Mutating a nanobody against ribonuclease VapC

The target was ribonuclease VapC from Alphaproteobacteria.

Target sequence: MIVVDTSALVAILQHEPSAPACQKILEHESRVLISAGTFVEAMIVSRRRGFASTMEQFLHASISEIVPVTAERALLVAEANAMWGKSIHPAGLNFGDCFAYATAKEFGCPLLYIGNDFSRTDVVSAIARV

Starting nanobody, numbered sequentially along the chain: QVQLVESGGGLVQPGGSLRLSCAASGFTFGFASMGWYRQAPGKQRELVARFYVKNIKVYADSVKGRFTISGDNAKNTVYLQMNSLKPEDTAVYYCNALDADVDPDEPGPDYWGQGTQVTVSS

Backbone model:
Amino acid sequence: MIVVDTSALVAILQHEPSAPACQKILEHESRVLISAGTFVEAMIVSRRRGFASTMEQFLHASISEIVPVTAERALLVAEANAMWGKSIHPAGLNFGDCFAYATAKEFGCPLLYIGNDFSRTDVVSAIARV
Amino acid sequence: QVQLVESGGGLVQPGGSLRLSCAASGFTFGFASMGWYRQAPGKQRELVARFYVKNIKVYADSVKGRFTISGDNAKNTVYLQMNSLKPEDTAVYYCNALDADVDPDEPGPDYWGQGTQVTVSS
Repeated sequence: MIVVDTSALVAILQHEPSAPACQKILEHESRVLISAGTFVEAMIVSRRRGFASTMEQFLHASISEIVPVTAERALLVAEANAMWGKSIHPAGLNFGDCFAYATAKEFGCPLLYIGNDFSRTDVVSAIARV
Repeated sequence: QVQLVESGGGLVQPGGSLRLSCAASGFTFGFASMGWYRQAPGKQRELVARFYVKNIKVYADSVKGRFTISGDNAKNTVYLQMNSLKPEDTAVYYCNALDADVDPDEPGPDYWGQGTQVTVSS
């Protein structure tokens, strides 16, 4: 079981160098979760960059469960910002990052992400380094 | 050395069909995904269809319902069945494959074929 961040979805659909690693992780996971907040971010980013249709198709085909943002989860997302947020901690999580982080922590599972945004937090990366 | 060779292009009348094939050779590792792109004169190269792990497939809006991508990465071959062809489908069609190299510090490259011409005209 993993949670997916927008960075991994963009990497896959835009063929960034890390896309093969992301796709290998998805291949091995039967249960793939995304926060509804992350889903919104992925659609906004892909629409702005002109690939919203392929992002939507990929999300429908790859995601097992969209995790709704409840009042309780909204507080967990706000707490993620208070711990790791931009101008608070060197990790510098932005608004969208906090949904992915909080969801991975709630479900006690790795986060599939690319880049350094989460590397200075305590979240477990789905891409294992050997 | 990795090579992607497209075949199956040609001249067809509107409403007709073509089947494109892309055969990969010379690779050391498998592919993470394979797909088809096209470039019409004076336009940017655009995605047509691509398939990923777990048989996940995506299509450009302009081809959904008319084109079908098939094959798998383990066979190193991808197909594009093109039905109900329109003059706006006229383009050079390119195969692309993304290397399955999973080293996050040194990910493998993607590869492009030389292209096959598809012309839809009366």

All structures and effects on binding were predicted by computer, and none was measured.

The first step, D105S, gave a variant predicted to bind about as well as the starting design. The binder's Asp105, in CDR3, only grazed target Arg129, and serine found no lasting partner. Elsewhere, binder Lys64 met target Gln57 and binder Asp110 gained a hydrogen bond to target His15, without net benefit. The mutation was not kept.

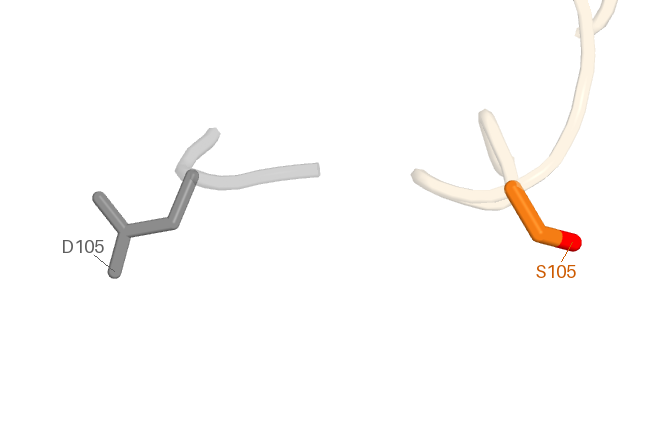
D105S, with the old side chain in gray and the new in orange; target residues, blue in these close-ups, are too distant to appear. Throughout, dashed lines are the polar contacts of just the one model drawn; the discussion ignores those that don't recur across predictions.

With L98I, also in CDR3, predicted affinity stayed level, and the starting design remained in place. Leucine rested against target Pro20, while isoleucine touched both Pro20 and His15. Binder Tyr37, however, lost its hydrogen bond to that histidine, so gain and loss may have cancelled.

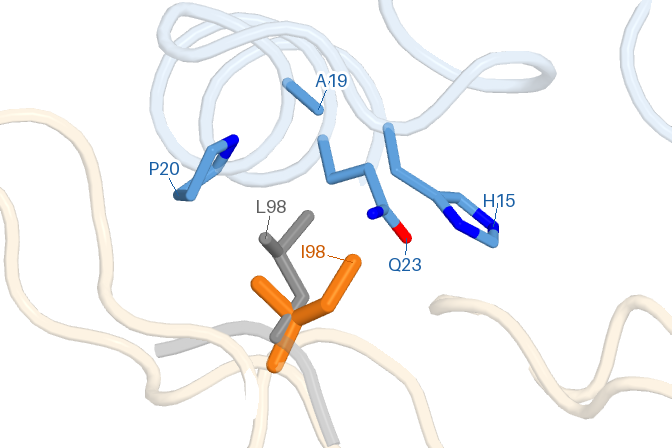
L98I beside target His15, Ala19, Pro20 and Gln23.

The modelled effect of Y52E was strongly detrimental, and it was discarded. In CDR2, the binder's Tyr52 lay against target Ile12, Leu13, Gln23 and Phe58, a largely hydrophobic patch. The variant could not be placed reliably on the target, probably because a charged carboxylate is costly to bury and cannot replace a ring's broad surface.

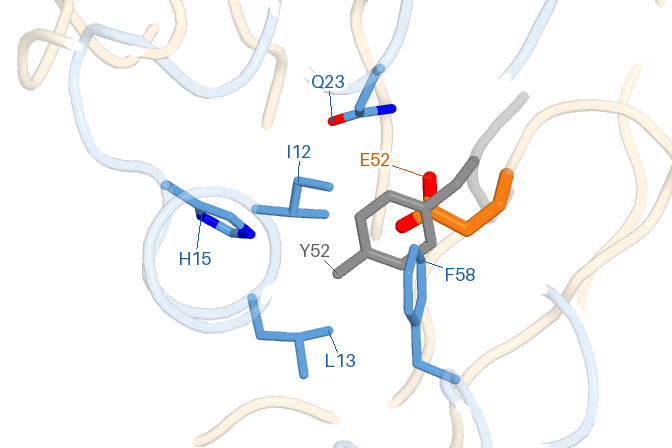
Y52E overlaid on the earlier pose, with target Ile12, Leu13, His15, Gln23 and Phe58.

The S33I variant was predicted to bind far less strongly than the starting design and was dropped. The binder's Ser33, in CDR1, made only slight contact with target Gln23, yet isoleucine left the complex without a dependable model. There may be no room here for a larger, branched side chain.

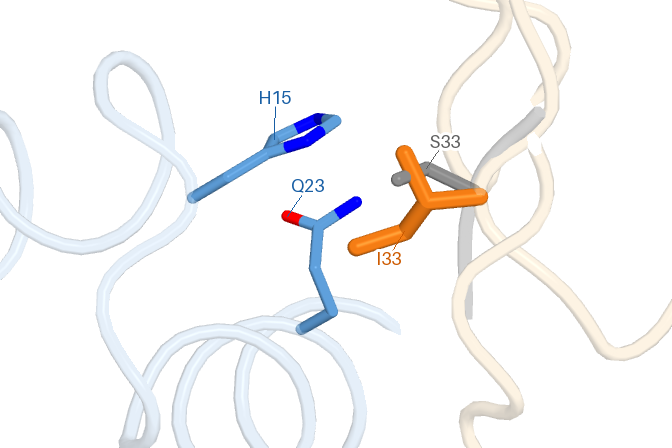
S33I near target His15 and Gln23.

The binder with D99I roughly matched the starting design in the predictions and was not adopted. Aspartate and isoleucine alike merely brushed target Pro20, suggesting that this CDR3 position was too peripheral for its chemistry to matter much. Along the same loop, Pro109 reached target Pro20 while Pro107 left target Pro17.

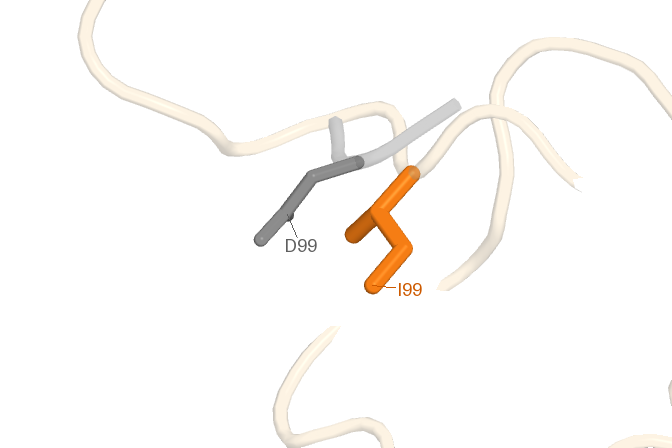
D99I, with no target residue near enough to be drawn.

For predicted binding, Y52W was highly detrimental, so tyrosine stayed. Tryptophan preserved the aromatic character that the binder presented to target Ile12, Leu13 and Phe58, but no convincing binding arrangement emerged. Its larger double ring may not fit the space that tyrosine filled.

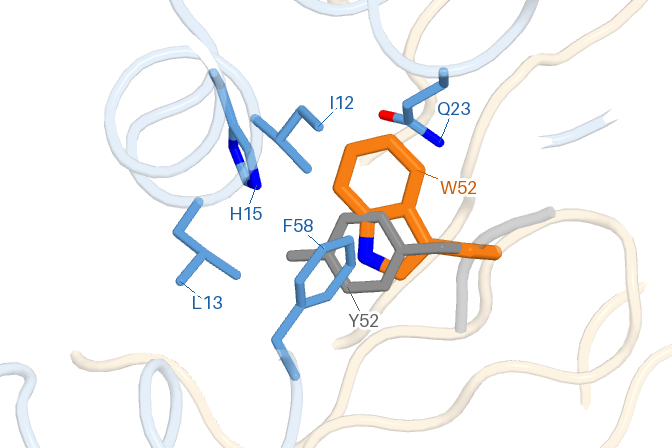
Y52W overlaid on the earlier pose, with target Ile12, Leu13, His15, Gln23 and Phe58.

The next step, I56L, produced a much worse predicted binder and was rejected. Ile56 in CDR2 nestled against target Phe58, Ala61 and Ser62, whereas the leucine variant's placement was uncertain. The two side chains share size and hydrophobicity but branch at different carbons, so shape is the likely explanation.

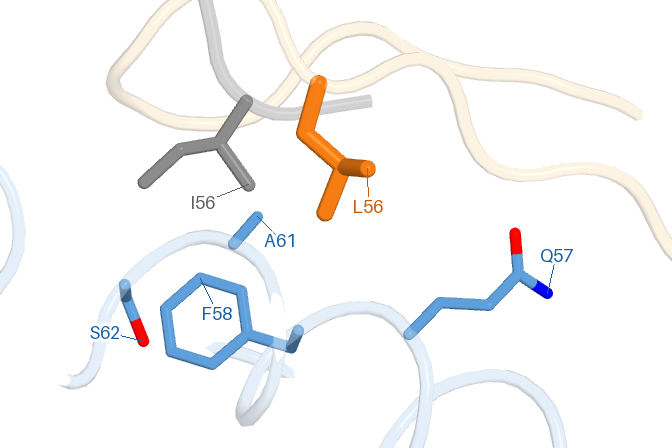
I56L beside target Gln57, Phe58, Ala61 and Ser62.

With K54D, computed affinity fell steeply, and lysine was retained. This CDR2 lysine donated hydrogen bonds to the backbone of target Leu26 and Glu29 and lay along Glu27. Aspartate, which yielded no trustworthy complex, is shorter and cannot donate those bonds. Its negative charge would probably also repel the two glutamates.

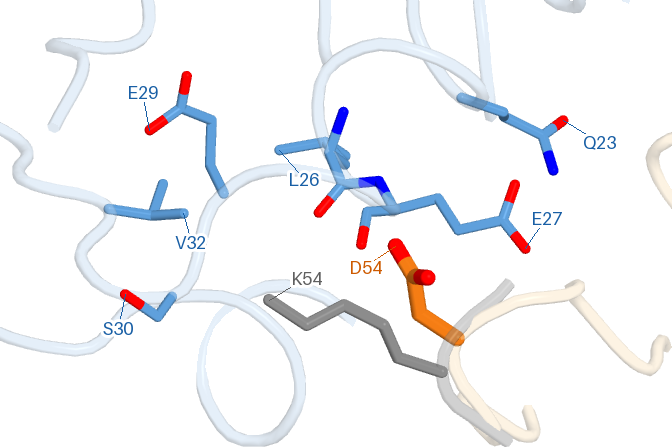
K54D overlaid on the earlier pose, with target residues including Leu26, Glu27 and Glu29.

The effect of Y52M on predicted binding was severely unfavorable, and the starting design again carried on. Methionine is hydrophobic and flexible, but with it the binder no longer settled clearly against target Ile12, Leu13 and Phe58. Taken with glutamate and tryptophan, this suggests that the patch needs tyrosine's particular size and flat shape.

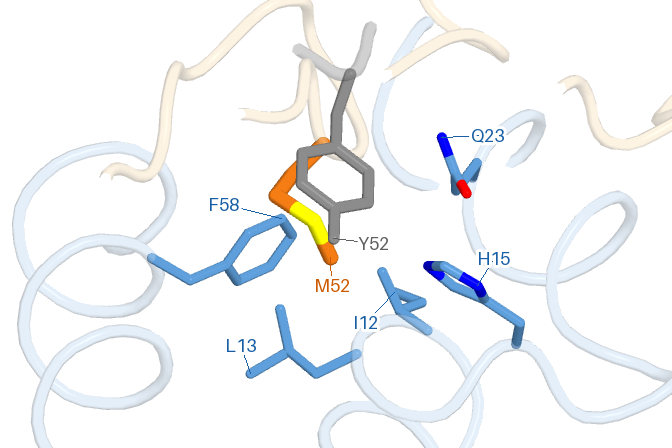
Y52M overlaid on the earlier pose, with target Ile12, Leu13, His15, Gln23 and Phe58.

The V102A variant was predicted to bind more strongly than the starting design and became the best design so far. Valine at this CDR3 position scarcely reached target Pro20, whereas alanine sat against it. Removing two methyl groups may have let the loop draw closer to the proline ring.

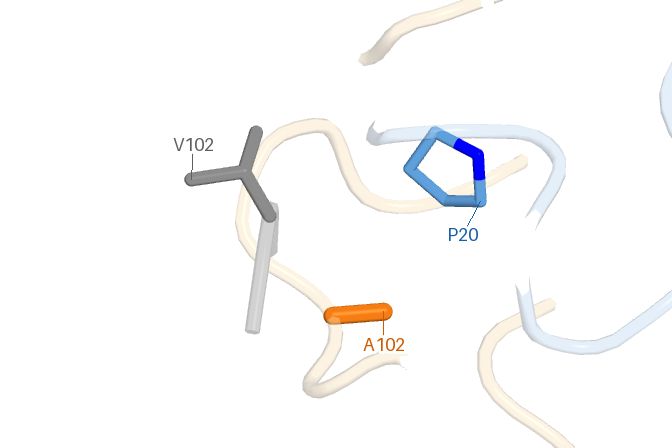
V102A beside target Pro20, with the old binder overlaid on the new pose.

In the predictions, adding A100I gave a binder that outperformed the best design so far, and it was carried forward with V102A. Alanine in CDR3 had only skimmed target Pro20, but the longer isoleucine lay against target Gln23. The backbone of binder Val53 also gained a hydrogen bond to Gln23. These gains apparently outweighed the loss of contact between binder Tyr52 and Gln23, and between binder Val58 and target Phe58.

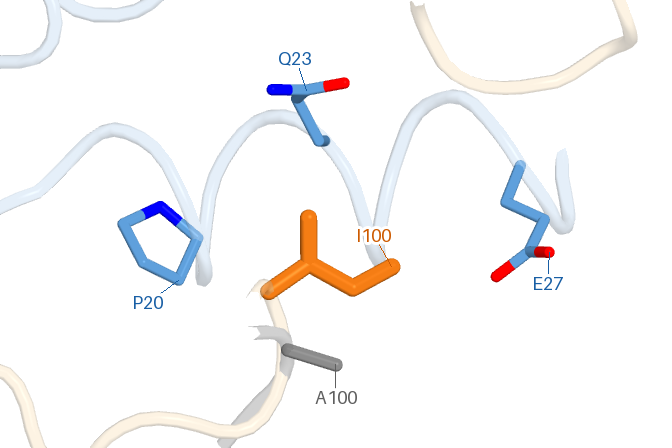
A100I near target Pro20, Gln23 and Glu27.

For modelled binding, L98A was very detrimental and was not kept. In this background, binder Leu98 only lightly touched target Gln23, and alanine held no persistent contact. Binder Tyr52 and Val58 even regained the contacts lost in the previous step, so the contacts do not explain so large a drop. Since isoleucine had been tolerated, bulk here may support CDR3 itself.

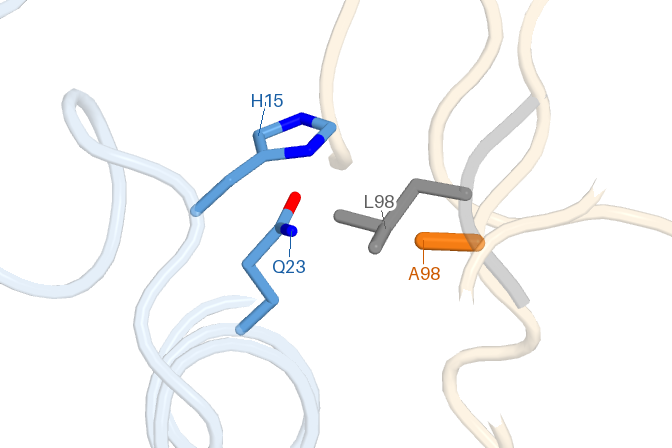
L98A near target His15 and Gln23.

The Y59W variant was predicted to be about as good a binder as the best design so far, which stayed unchanged. Both residues at this CDR2 position formed a hydrogen bond to target Gln57 through their backbone, which probably made the choice of ring unimportant. A new contact between binder Pro109 and target Pro20 brought no clear advantage.

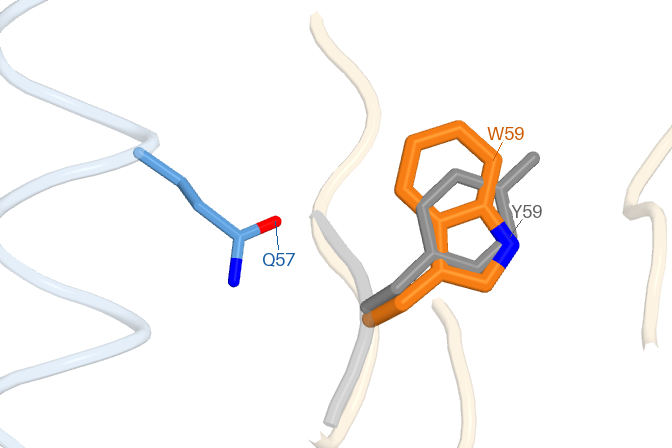
Y59W beside target Gln57.

With N96R, predicted affinity fell, and the mutation was set aside. Asparagine at the base of CDR3 hardly touched target His15, while arginine pressed against it. However, the hydrogen bond that binder Asp110 made to His15 in the best design so far disappeared. The new contact may have displaced a more useful one.

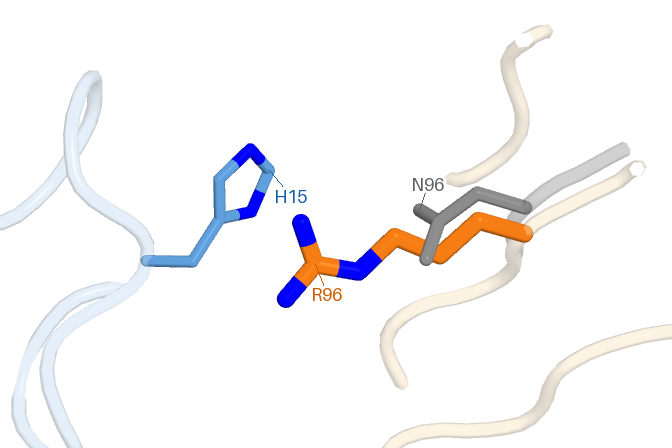
N96R beside target His15.

The computed effect of F29S was favorable, and it joined V102A and A100I. Neither phenylalanine nor serine at this CDR1 position kept in contact with the target, so the effect was presumably indirect, perhaps through loop shape. Binder Ala32 met target Gln23, binder Val58 returned to target Phe58, and binder Ile100 moved from Gln23 to target Lys24. The hydrogen bonds from binder Val53 to Gln23 and from binder Asp110 to target His15 were lost, so the contacts alone do not settle why it helped.

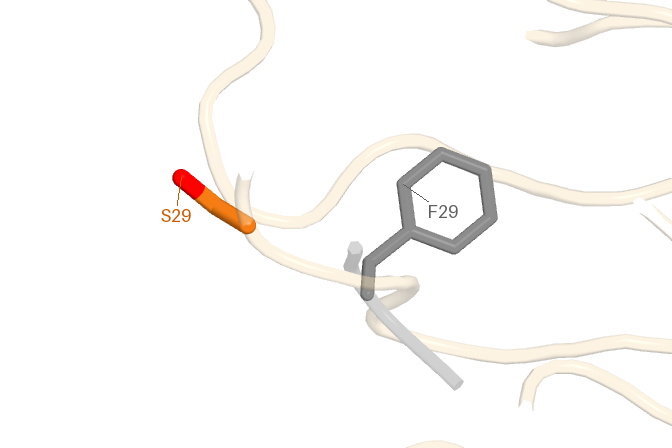
F29S, with the old binder overlaid on the new pose and no target residue close enough to be drawn.

The best design overall carried F29S, A100I and V102A. It was predicted to bind far better than the starting design, though its modelled interface was only moderately certain.

Final sequence: QVQLVESGGGLVQPGGSLRLSCAASGFTSGFASMGWYRQAPGKQRELVARFYVKNIKVYADSVKGRFTISGDNAKNTVYLQMNSLKPEDTAVYYCNALDIDADPDEPGPDYWGQGTQVTVSS

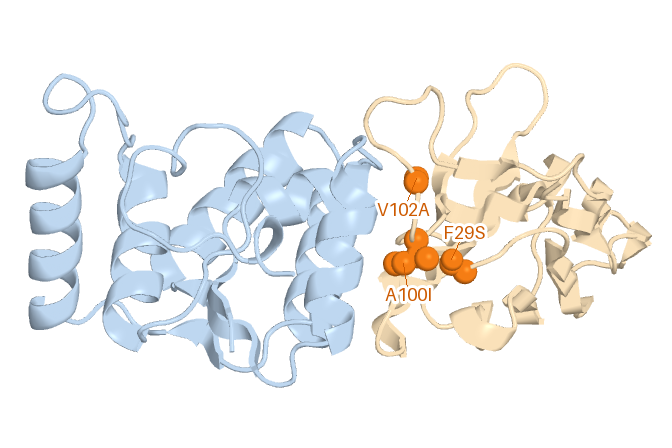
The final complex, with the target in pale blue, the binder in pale orange and the mutated side chains as orange spheres.

For this target, the predictions favor a binder anchored by a closely fitted CDR2. That means tyrosine at 52 against target Ile12, Leu13 and Phe58, and isoleucine at 56 against target Phe58, Ala61 and Ser62. At 54, lysine supplies a long, positive hydrogen-bond donor for the backbone of target Leu26 and Glu29. In the final model, binder Arg50, Asp61 and the backbone of Tyr59 added hydrogen bonds to target His15, Ser53 and Gln57, respectively, although the first two were never mutated.

The predicted gains lay in the other loops. They favor a small alanine at binder position 102, isoleucine at 100 and serine at 29, with a bulky aliphatic residue kept at 98 near target Pro20. In the final model, Ile100 lay against target Lys24, which also formed a salt bridge with binder Asp101. The predictions argue against replacing Tyr52, even with other hydrophobic residues, and against leucine at 56, a negative charge at 54, added bulk at 33, alanine at 98 and arginine at 96. The mutations tried at 59, 99 and 105 made little predicted difference.